What a helical surface on GreA asks of a binder

How does a small protein hold on to a surface that is greasy and charged at once? That is the problem posed by this stretch of the transcription elongation factor GreA, from Actinomycetota. The site is built from helices, and along them isoleucine, leucine and alanine sit among arginines, a lysine and a glutamate. A binder has to cover the nonpolar patches without stranding the charges beside them. Every structure and every change in binding described here is computed; none is measured.

The target sequence is: MPEVQRLSAAAHARLQAELTDLTGRGRIDIAGRIETARLMGDLSENGDYHAAKEEQGKMAGRILRLTAVLRDCEIIDDDPDEDPDETIVAPGVVVELRFPGASSSTEKLLFGSIEERRDGLDVVSPGSPMGKALEGRAAGDEVVYETDAGEVAVEIVSLGR

The starting binder, a minibinder of 88 residues, is: SSFVEMIIDFLKSYPDYYEDFDPEDLREAFEELVEKDPEFLEELKKAKSAKEKMDIIIKFYEKQRENGELDDDMEDLLLDFIIYLYNQ

In silico complex, binder last:
Amino acid sequence: MPEVQRLSAAAHARLQAELTDLTGRGRIDIAGRIETARLMGDLSENGDYHAAKEEQGKMAGRILRLTAVLRDCEIIDDDPDEDPDETIVAPGVVVELRFPGASSSTEKLLFGSIEERRDGLDVVSPGSPMGKALEGRAAGDEVVYETDAGEVAVEIVSLGR
Amino acid sequence: SSFVEMIIDFLKSYPDYYEDFDPEDLREAFEELVEKDPEFLEELKKAKSAKEKMDIIIKFYEKQRENGELDDDMEDLLLDFIIYLYNQ
């Protein structure tokens, strides 16, 4: 069975907005750039045209990826009245972790698919060994997961949105 | 082919949006395109689910775009058609 992406409502809204923008403004913009390159009639026409066509391909790929993700996703609702002490690791949740050997320092990661990504945060995927160990856990839990170098134990210091 | 007729039917369903597109020229162009890739229609016929059919159609689109076989009108129409199928 193909895997359904589980997305927070916030990530879903961002992806939908991006898809709308690309299929409207983006396609019009790239079509205009291709037309301009074709009409220039100068020494760089071939290079400018090929660059614009390459960019068109990247945009088309993104459009199709967003379309597929949004069709097949499962939206994980946040409870706006949720008690912060009851937050669990789920898509869209920021997890503060303490790693072995980092006695007083911590690291904040965003749990979810790459599509959950927000500025400045690395993403931990639910399908990864770390992600599988984290999902459903609460602040204060210790989790163990496998790496190429062996087992790693981390502490969940805090959870937030 | 029935695949090409679905594209042309889609085009004709939005006449104001595609008023500058020539359905008969596009039919001919898409029929030639499909004829050059006979494995595509075979794979599509063998597909058991809508998801499998969509994957096959997207792969066909990407192949033809990368090979330079889609002019601007064909590119726009086929991409729009794929998005339309997803929303069915």

What does the starting design bring to this surface? Its modelled contacts come from two helices, the fourth and fifth. On helix 5, Leu79, Ile82, Ile83 and Tyr86 cover target residues from Arg27 to Arg71, including Ile63 and Leu64. Asp72, Asp76 and Asp80 form salt bridges, which are attractions between opposite charges, with target Arg27, Arg38 and Lys53. Glu75 lies against target Gln56. On helix 4, Tyr61 covers target Ala60 and Leu64, and Arg65 rests on target Gly57.

What happens when Ile83Gly/Tyr86Arg changes two contact residues near the end of helix 5? The mutant is predicted to be strongly harmful, and the starting design stays the running best. Ile83 had covered target Ile63, and Tyr86 had covered Thr67, Ala68 and Arg71. The mutant has no reliable modelled placement, so its new contacts cannot be read. Glycine has no side chain to cover Ile63, and arginine brings a positive charge towards Arg71; either could contribute.

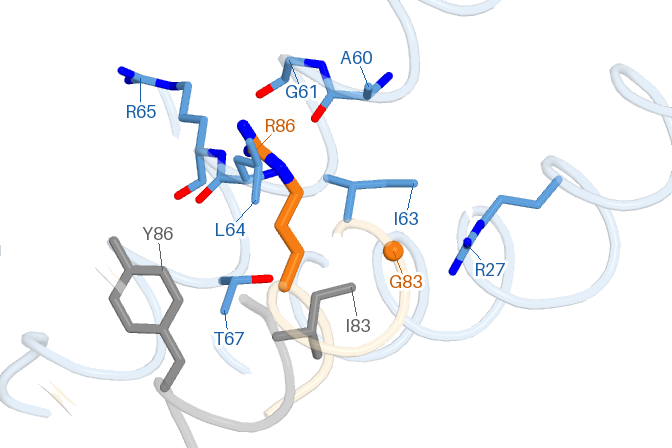
Ile83Gly/Tyr86Arg laid onto the earlier design's pose, with old side chains gray, new ones orange and target residues, including Ile63, Leu64 and Thr67, blue. Here and below, any dashes link polar atoms that lie close in one sampled model; the text follows the consensus of the predictions, so the two can differ.

What if Leu79Gln/Asp80Glu alters two neighbours in the middle of helix 5? Predicted affinity is far lower, and the mutant is dropped. Leu79 had packed against target Arg27 and Leu64, while Asp80 had paired with Arg27. Glutamate keeps the negative charge, so the polar glutamine in a nonpolar spot is the likelier problem, though the pair is not separated and the model settles on no dependable pose.

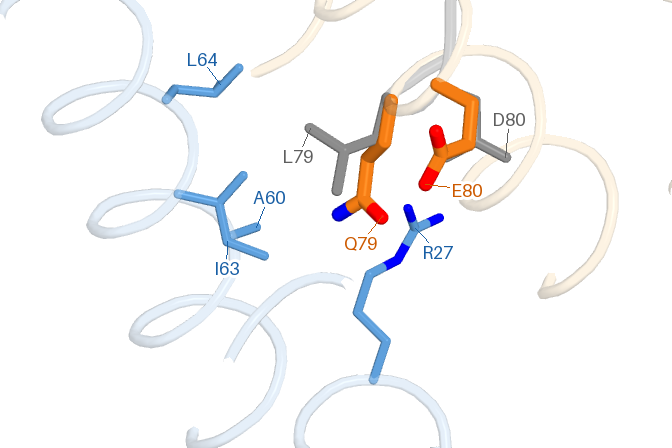
Leu79Gln/Asp80Glu laid onto the earlier design's pose, near target Arg27, Ala60, Ile63 and Leu64.

Can position 86, near the end of helix 5, carry a negative charge through Tyr86Asp? The modelled interface deteriorates badly, and Tyr86 stays. This mutation stands alone, so the loss belongs to it. The tyrosine had spread over target Thr67, Ala68 and Arg71. Aspartate might have been expected to attract Arg71, but it is small and charged, and probably cannot replace the lost nonpolar cover.

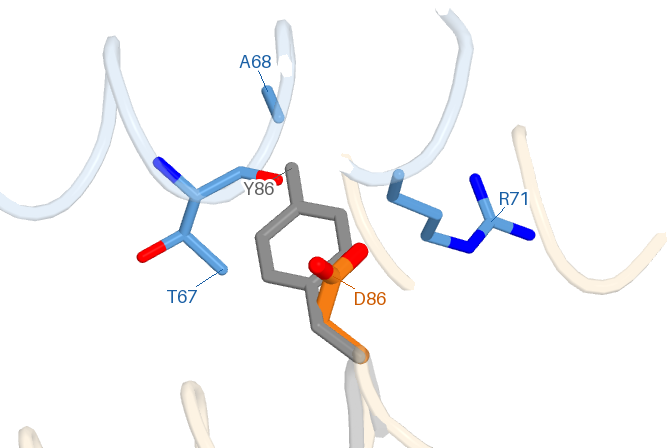
Tyr86Asp laid onto the earlier design's pose, near target Thr67, Ala68 and Arg71.

And Arg65Asp, which reverses a charge on helix 4? It is predicted to be very damaging, and Arg65 remains. The arginine's one listed contact is with target Gly57. Aspartate is shorter and may not cover that glycine, but a single contact hardly accounts for so large a loss, and the mutant's own placement is too uncertain to help.

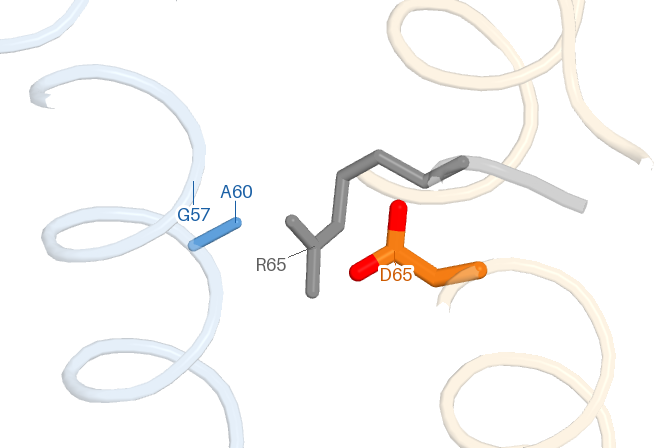
Arg65Asp, near target Gly57 and Ala60.

Does reshaping nonpolar side chains, with Ile58Leu/Leu79Phe on helices 4 and 5, improve the fit? The result is a large predicted loss, and neither mutation is kept. Ile58 had only grazed target Leu64, whereas Leu79 had packed on Leu64 and Arg27. Both replacements are still nonpolar, so greasiness alone is not enough. The bulkier phenylalanine may fit poorly, but without a trustworthy pose this stays a guess.

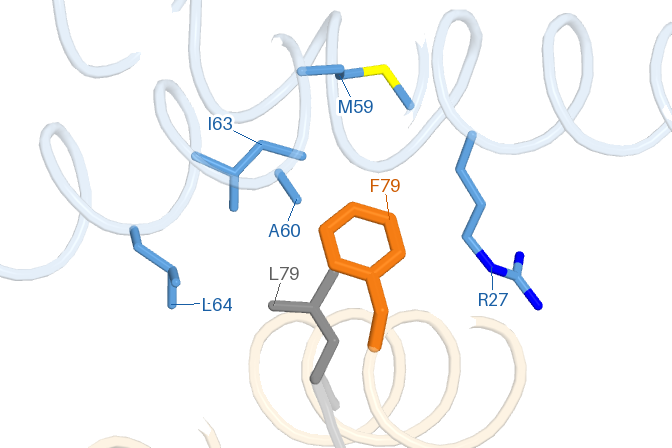
Leu79Phe, near target Arg27, Met59, Ala60, Ile63 and Leu64.

How much does the charge at position 76 matter, if Asp76Gln removes it from helix 5? Predicted affinity is lower, a plain loss rather than a drastic one, and Asp76 stays. The aspartate had formed a salt bridge with target Arg27, and its backbone had hydrogen-bonded to the same residue. Glutamine is neutral and cannot restore the salt bridge, which probably explains at least part of the loss.

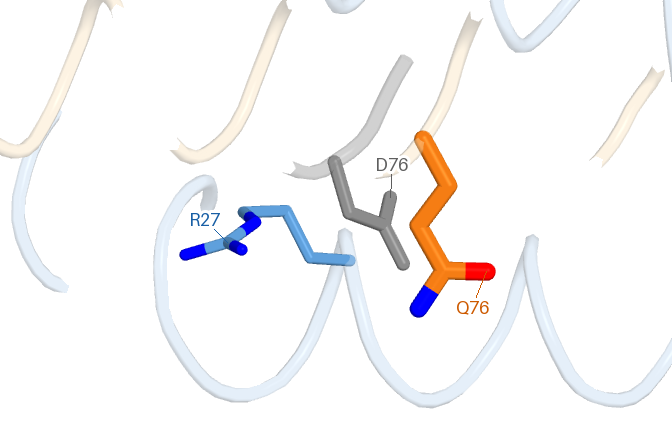
Asp76Gln, near target Arg27.

What if the same change is joined by another one turn or so along helix 5, as Asp76Gln/Ile83Glu? This mutant is predicted to be severely harmful, and the running best is unchanged. Asp76Gln alone costs less, which suggests that Ile83Glu adds harm of its own. Ile83 had packed on target Ile63, and a charged glutamate is a poor partner for that nonpolar side chain.

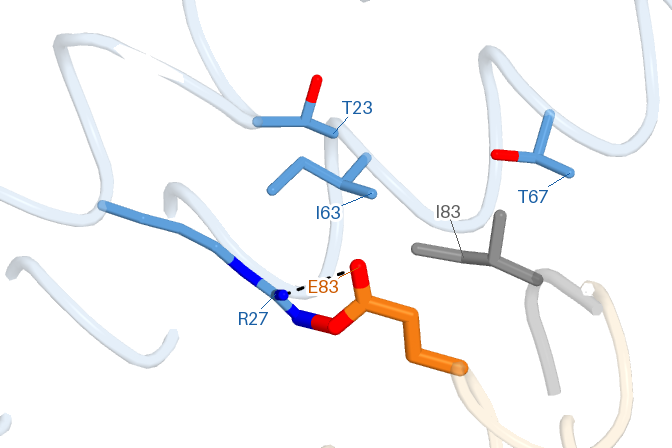
Ile83Glu, near target Thr23, Arg27, Ile63 and Thr67.

Can an aromatic ring stand in for a charge, as in Asp80Tyr on helix 5? The mutation is predicted to be harmless, neither gain nor loss, and it is not carried forward. Asp80's salt bridge with target Arg27 gives way to tyrosine packing on that same arginine. The pose also shifts: binder Lys51 pairs with target Asp72, binder Asp72 hydrogen-bonds to target Tyr49, and Leu79 reaches Ala60 while Tyr61 leaves it. These exchanges may roughly balance.

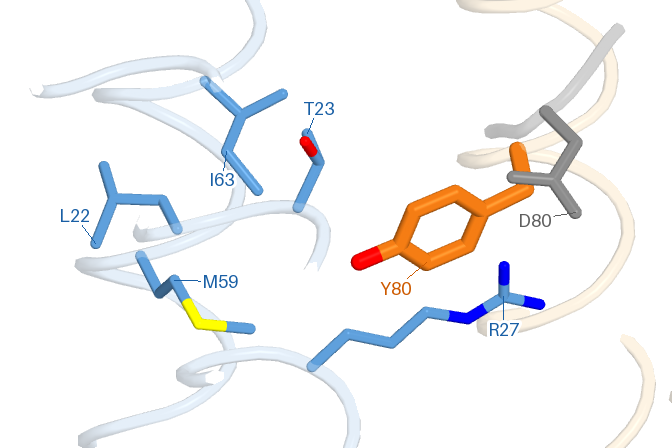
Asp80Tyr, near target Leu22, Thr23, Arg27, Met59 and Ile63.

What does Tyr86Met do, trading the ring near the end of helix 5 for a flexible nonpolar chain? It is predicted to be helpful and becomes the new running best. Methionine still packs on target Thr67 and Ala68. The packing on Arg71 is replaced by a hydrogen bond from the binder's backbone at position 86. The uncharged, nonpolar side chain probably suits this patch, although the contacts do not show why it should outdo tyrosine.

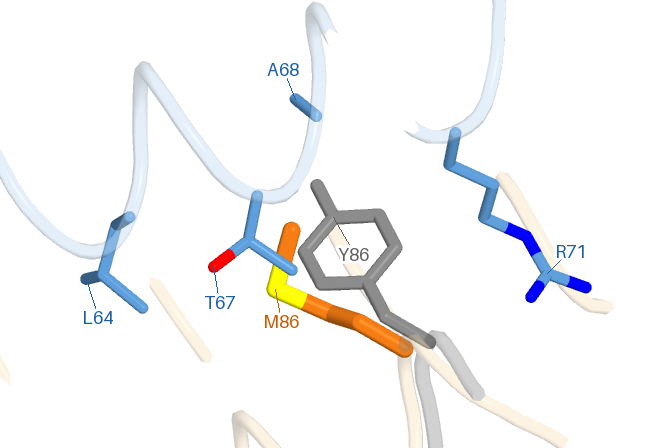
Tyr86Met, near target Leu64, Thr67, Ala68 and Arg71.

With Met86 in place, what follows from Arg65His/Leu79Glu on helices 4 and 5? A large predicted loss follows, and both mutations are discarded. Arg65 had covered target Gly57, and Leu79 had packed on Arg27, Ala60 and Leu64. Glutamate could in principle attract Arg27, but its charge is ill suited to Ala60 and Leu64. With no firm pose, the share due to histidine is unknown.

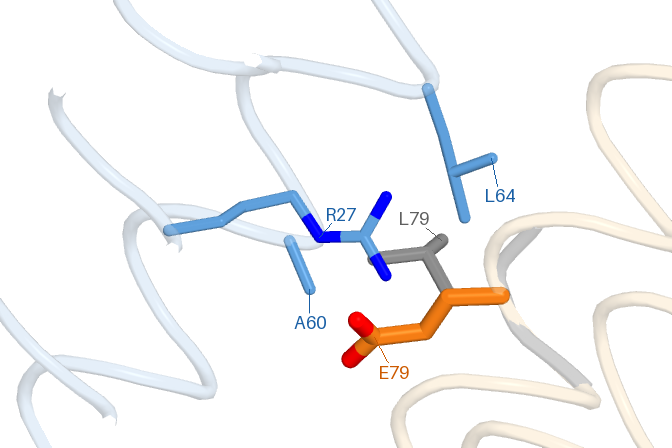
Leu79Glu laid onto the earlier design's pose, near target Arg27, Ala60 and Leu64.

Is Arg65Pro/Glu75Asp, which touches both helices, any easier to accept? The modelled interface deteriorates sharply, and the running best holds. Arg65 had rested on target Gly57 and Glu75 on Gln56. Aspartate keeps the charge but is shorter, while proline tends to disrupt a helix; the proline is therefore the likelier culprit, though the pair leaves this unproven.

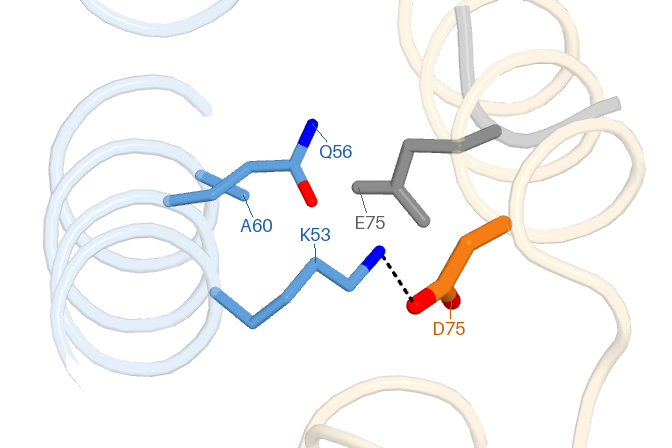
Glu75Asp, near target Lys53, Gln56 and Ala60.

What if Ile58Asn/Asp72Arg puts a polar side chain on helix 4 and flips a charge on helix 5? Predicted affinity falls a long way, and neither change is kept. Ile58 had made only slight contact with target Leu64, but Asp72 had bridged to Arg38 and Lys53. An arginine there would face two positive charges with a third, a probable source of repulsion.

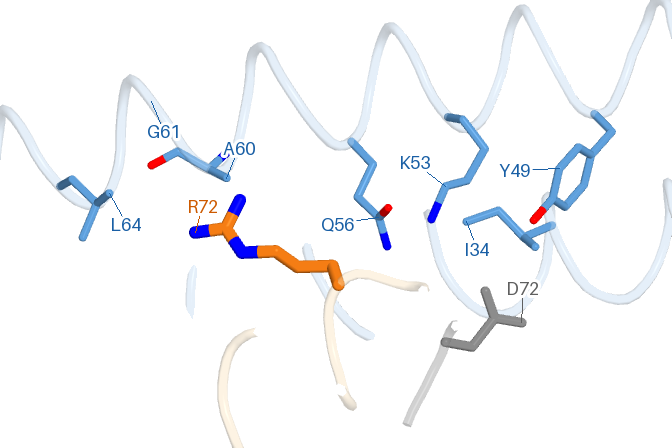
Asp72Arg laid onto the earlier design's pose, near target Ile34, Tyr49, Lys53, Gln56 and other nearby residues.

Can position 72 do without charge altogether, in Lys51Asn/Asp72Leu? The mutant is predicted to be advantageous, and both mutations enter the running best. Leu72 gives up the salt bridges with target Arg38 and Lys53 and packs on Ile34 instead. On helix 4, residue 51 moves from target Pro2 to Met1. Matching a nonpolar side chain to Ile34 may outweigh the lost charge pairs, but the gain belongs to the two mutations together.

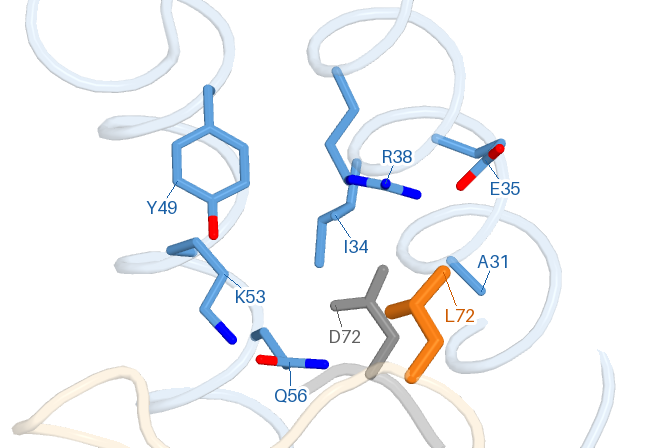
Asp72Leu, near target Ala31, Ile34, Glu35, Arg38, Tyr49, Lys53 and Gln56.

How does that design respond to Arg65Asn/Glu75Phe, one mutation on each contact helix? It is predicted to suffer badly, so Arg65 and Glu75 stay. They had packed on target Gly57 and Gln56 respectively. Asparagine is shorter than arginine, and phenylalanine cannot offer glutamate's polarity beside Gln56. Either loss may matter, and the model gives no clear pose to divide them.

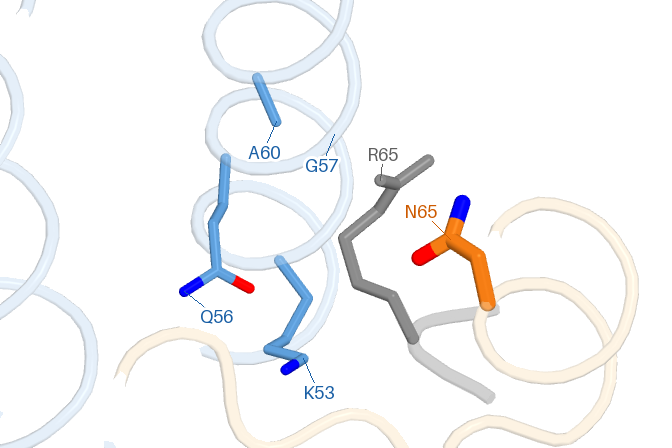
Arg65Asn laid onto the earlier design's pose, near target Lys53, Gln56, Gly57 and Ala60.

What comes of Asp55His/Gly68Asp, which alters helix 4 and the loop between the helices? There is a predicted gain, and both mutations join the running best. Gly68 had touched nothing consistently; Asp68 packs on target Tyr49, hydrogen-bonds to it and forms a salt bridge with Lys53. His55 loses a faint contact with Met1, and Asn51 also lets go of Met1. The new charge pair is the probable benefit, though histidine's part is not isolated.

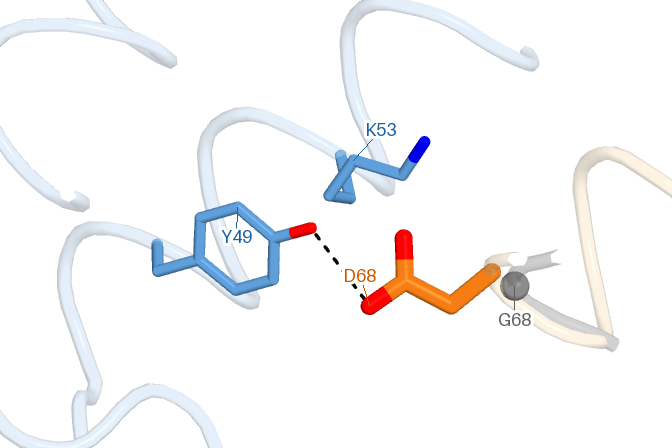
Gly68Asp, near target Tyr49 and Lys53.

Is Glu75Phe, taken alone on helix 5, tolerated? No: it is predicted to be highly damaging and is rejected. Glu75 had packed on target Gln56, whereas Phe75 only brushes Gln56 and Lys53. The pose shifts, and Asp68 loses its salt bridge with Lys53. A bulky, nonpolar ring seems a poor match for these polar neighbours.

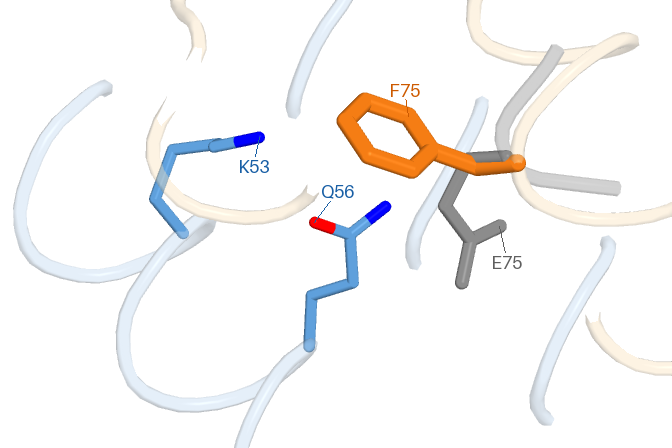
Glu75Phe, near target Lys53 and Gln56.

Would more leucine help, through Glu62Leu/Ile83Leu on helices 4 and 5? Predicted affinity is lower by a plain margin, and the mutant is set aside. Leu62 gains only a light touch on target Leu64, and Leu83 keeps Ile63 while adding Thr67. Arg65 now hydrogen-bonds to Gln56 and to the backbone of Lys53, but its positive charge also sits close to that lysine's. This repulsion may cost something; otherwise the contacts do not explain the loss.

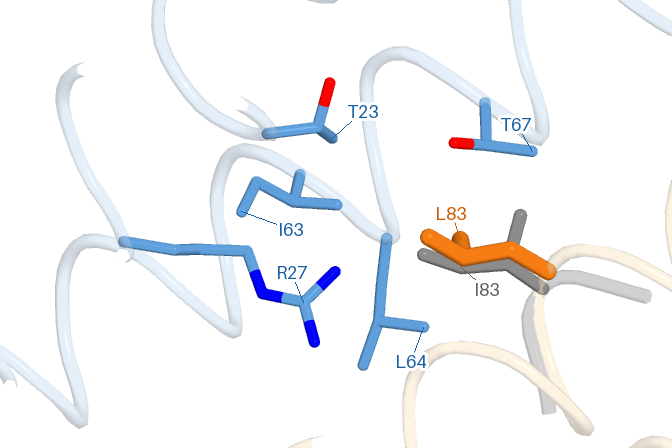
Ile83Leu, near target Thr23, Arg27, Ile63, Leu64 and Thr67.

What if Leu72Ala/Glu75Leu makes one helix 5 side chain smaller and its neighbour nonpolar? The modelled interface deteriorates greatly, and both original residues are retained. Leu72 had packed on target Ala31 and Ile34, and Glu75 on Gln56. Alanine offers less nonpolar surface, and leucine removes a charge from a polar spot. No credible pose shows which weighs more.

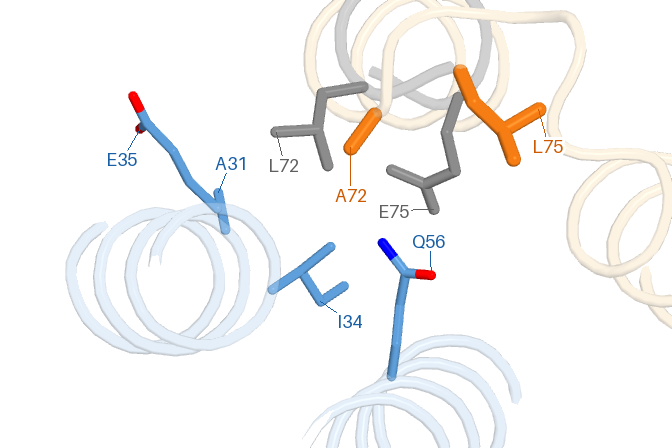
Leu72Ala/Glu75Leu, near target Ala31, Ile34, Glu35 and Gln56.

Which design is the overall best? It is the one carrying Tyr86Met, Lys51Asn/Asp72Leu and Asp55His/Gly68Asp, and its predicted affinity is far higher than that of the start. Its sequence is: SSFVEMIIDFLKSYPDYYEDFDPEDLREAFEELVEKDPEFLEELKKAKSANEKMHIIIKFYEKQRENDELDLDMEDLLLDFIIYLMNQ

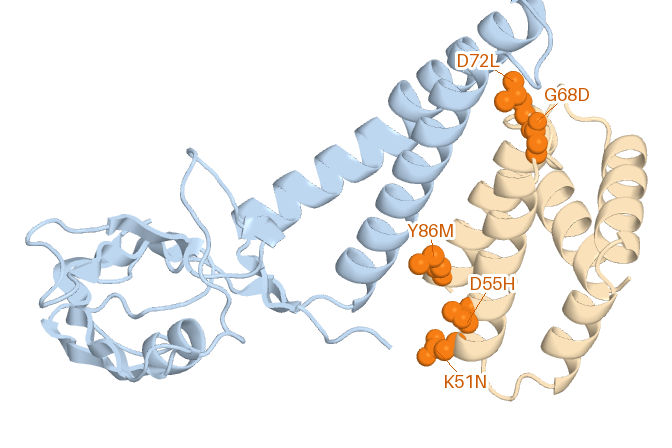
The whole final complex, with the target pale blue, the binder pale orange and the side chains that differ from the start shown as orange spheres.

What, then, does this target want from a binder? The predictions favor a nonpolar stripe along helix 5, edged with well-placed charge. Position 86 favors methionine over tyrosine against target Thr67 and Ala68, and aspartate there is to be avoided. Leu79 and Ile83 are best left alone: polar, charged or reshaped replacements all lose, though always in company with another mutation. Leucine at 72 appears to suit Ala31 and Ile34, with the same reservation.

Acidic side chains belong where target arginine or lysine is in reach. Asp76 answers Arg27, and neutral glutamine does worse; Asp68 probably helps by meeting Lys53 and Tyr49. Position 80 is more forgiving, since tyrosine matches aspartate there. Glu75 should stay beside Gln56, where phenylalanine alone is very costly. Arg65 should stay too: aspartate alone fails badly, and no mutant that replaces this arginine does well, for reasons its few contacts only partly reveal.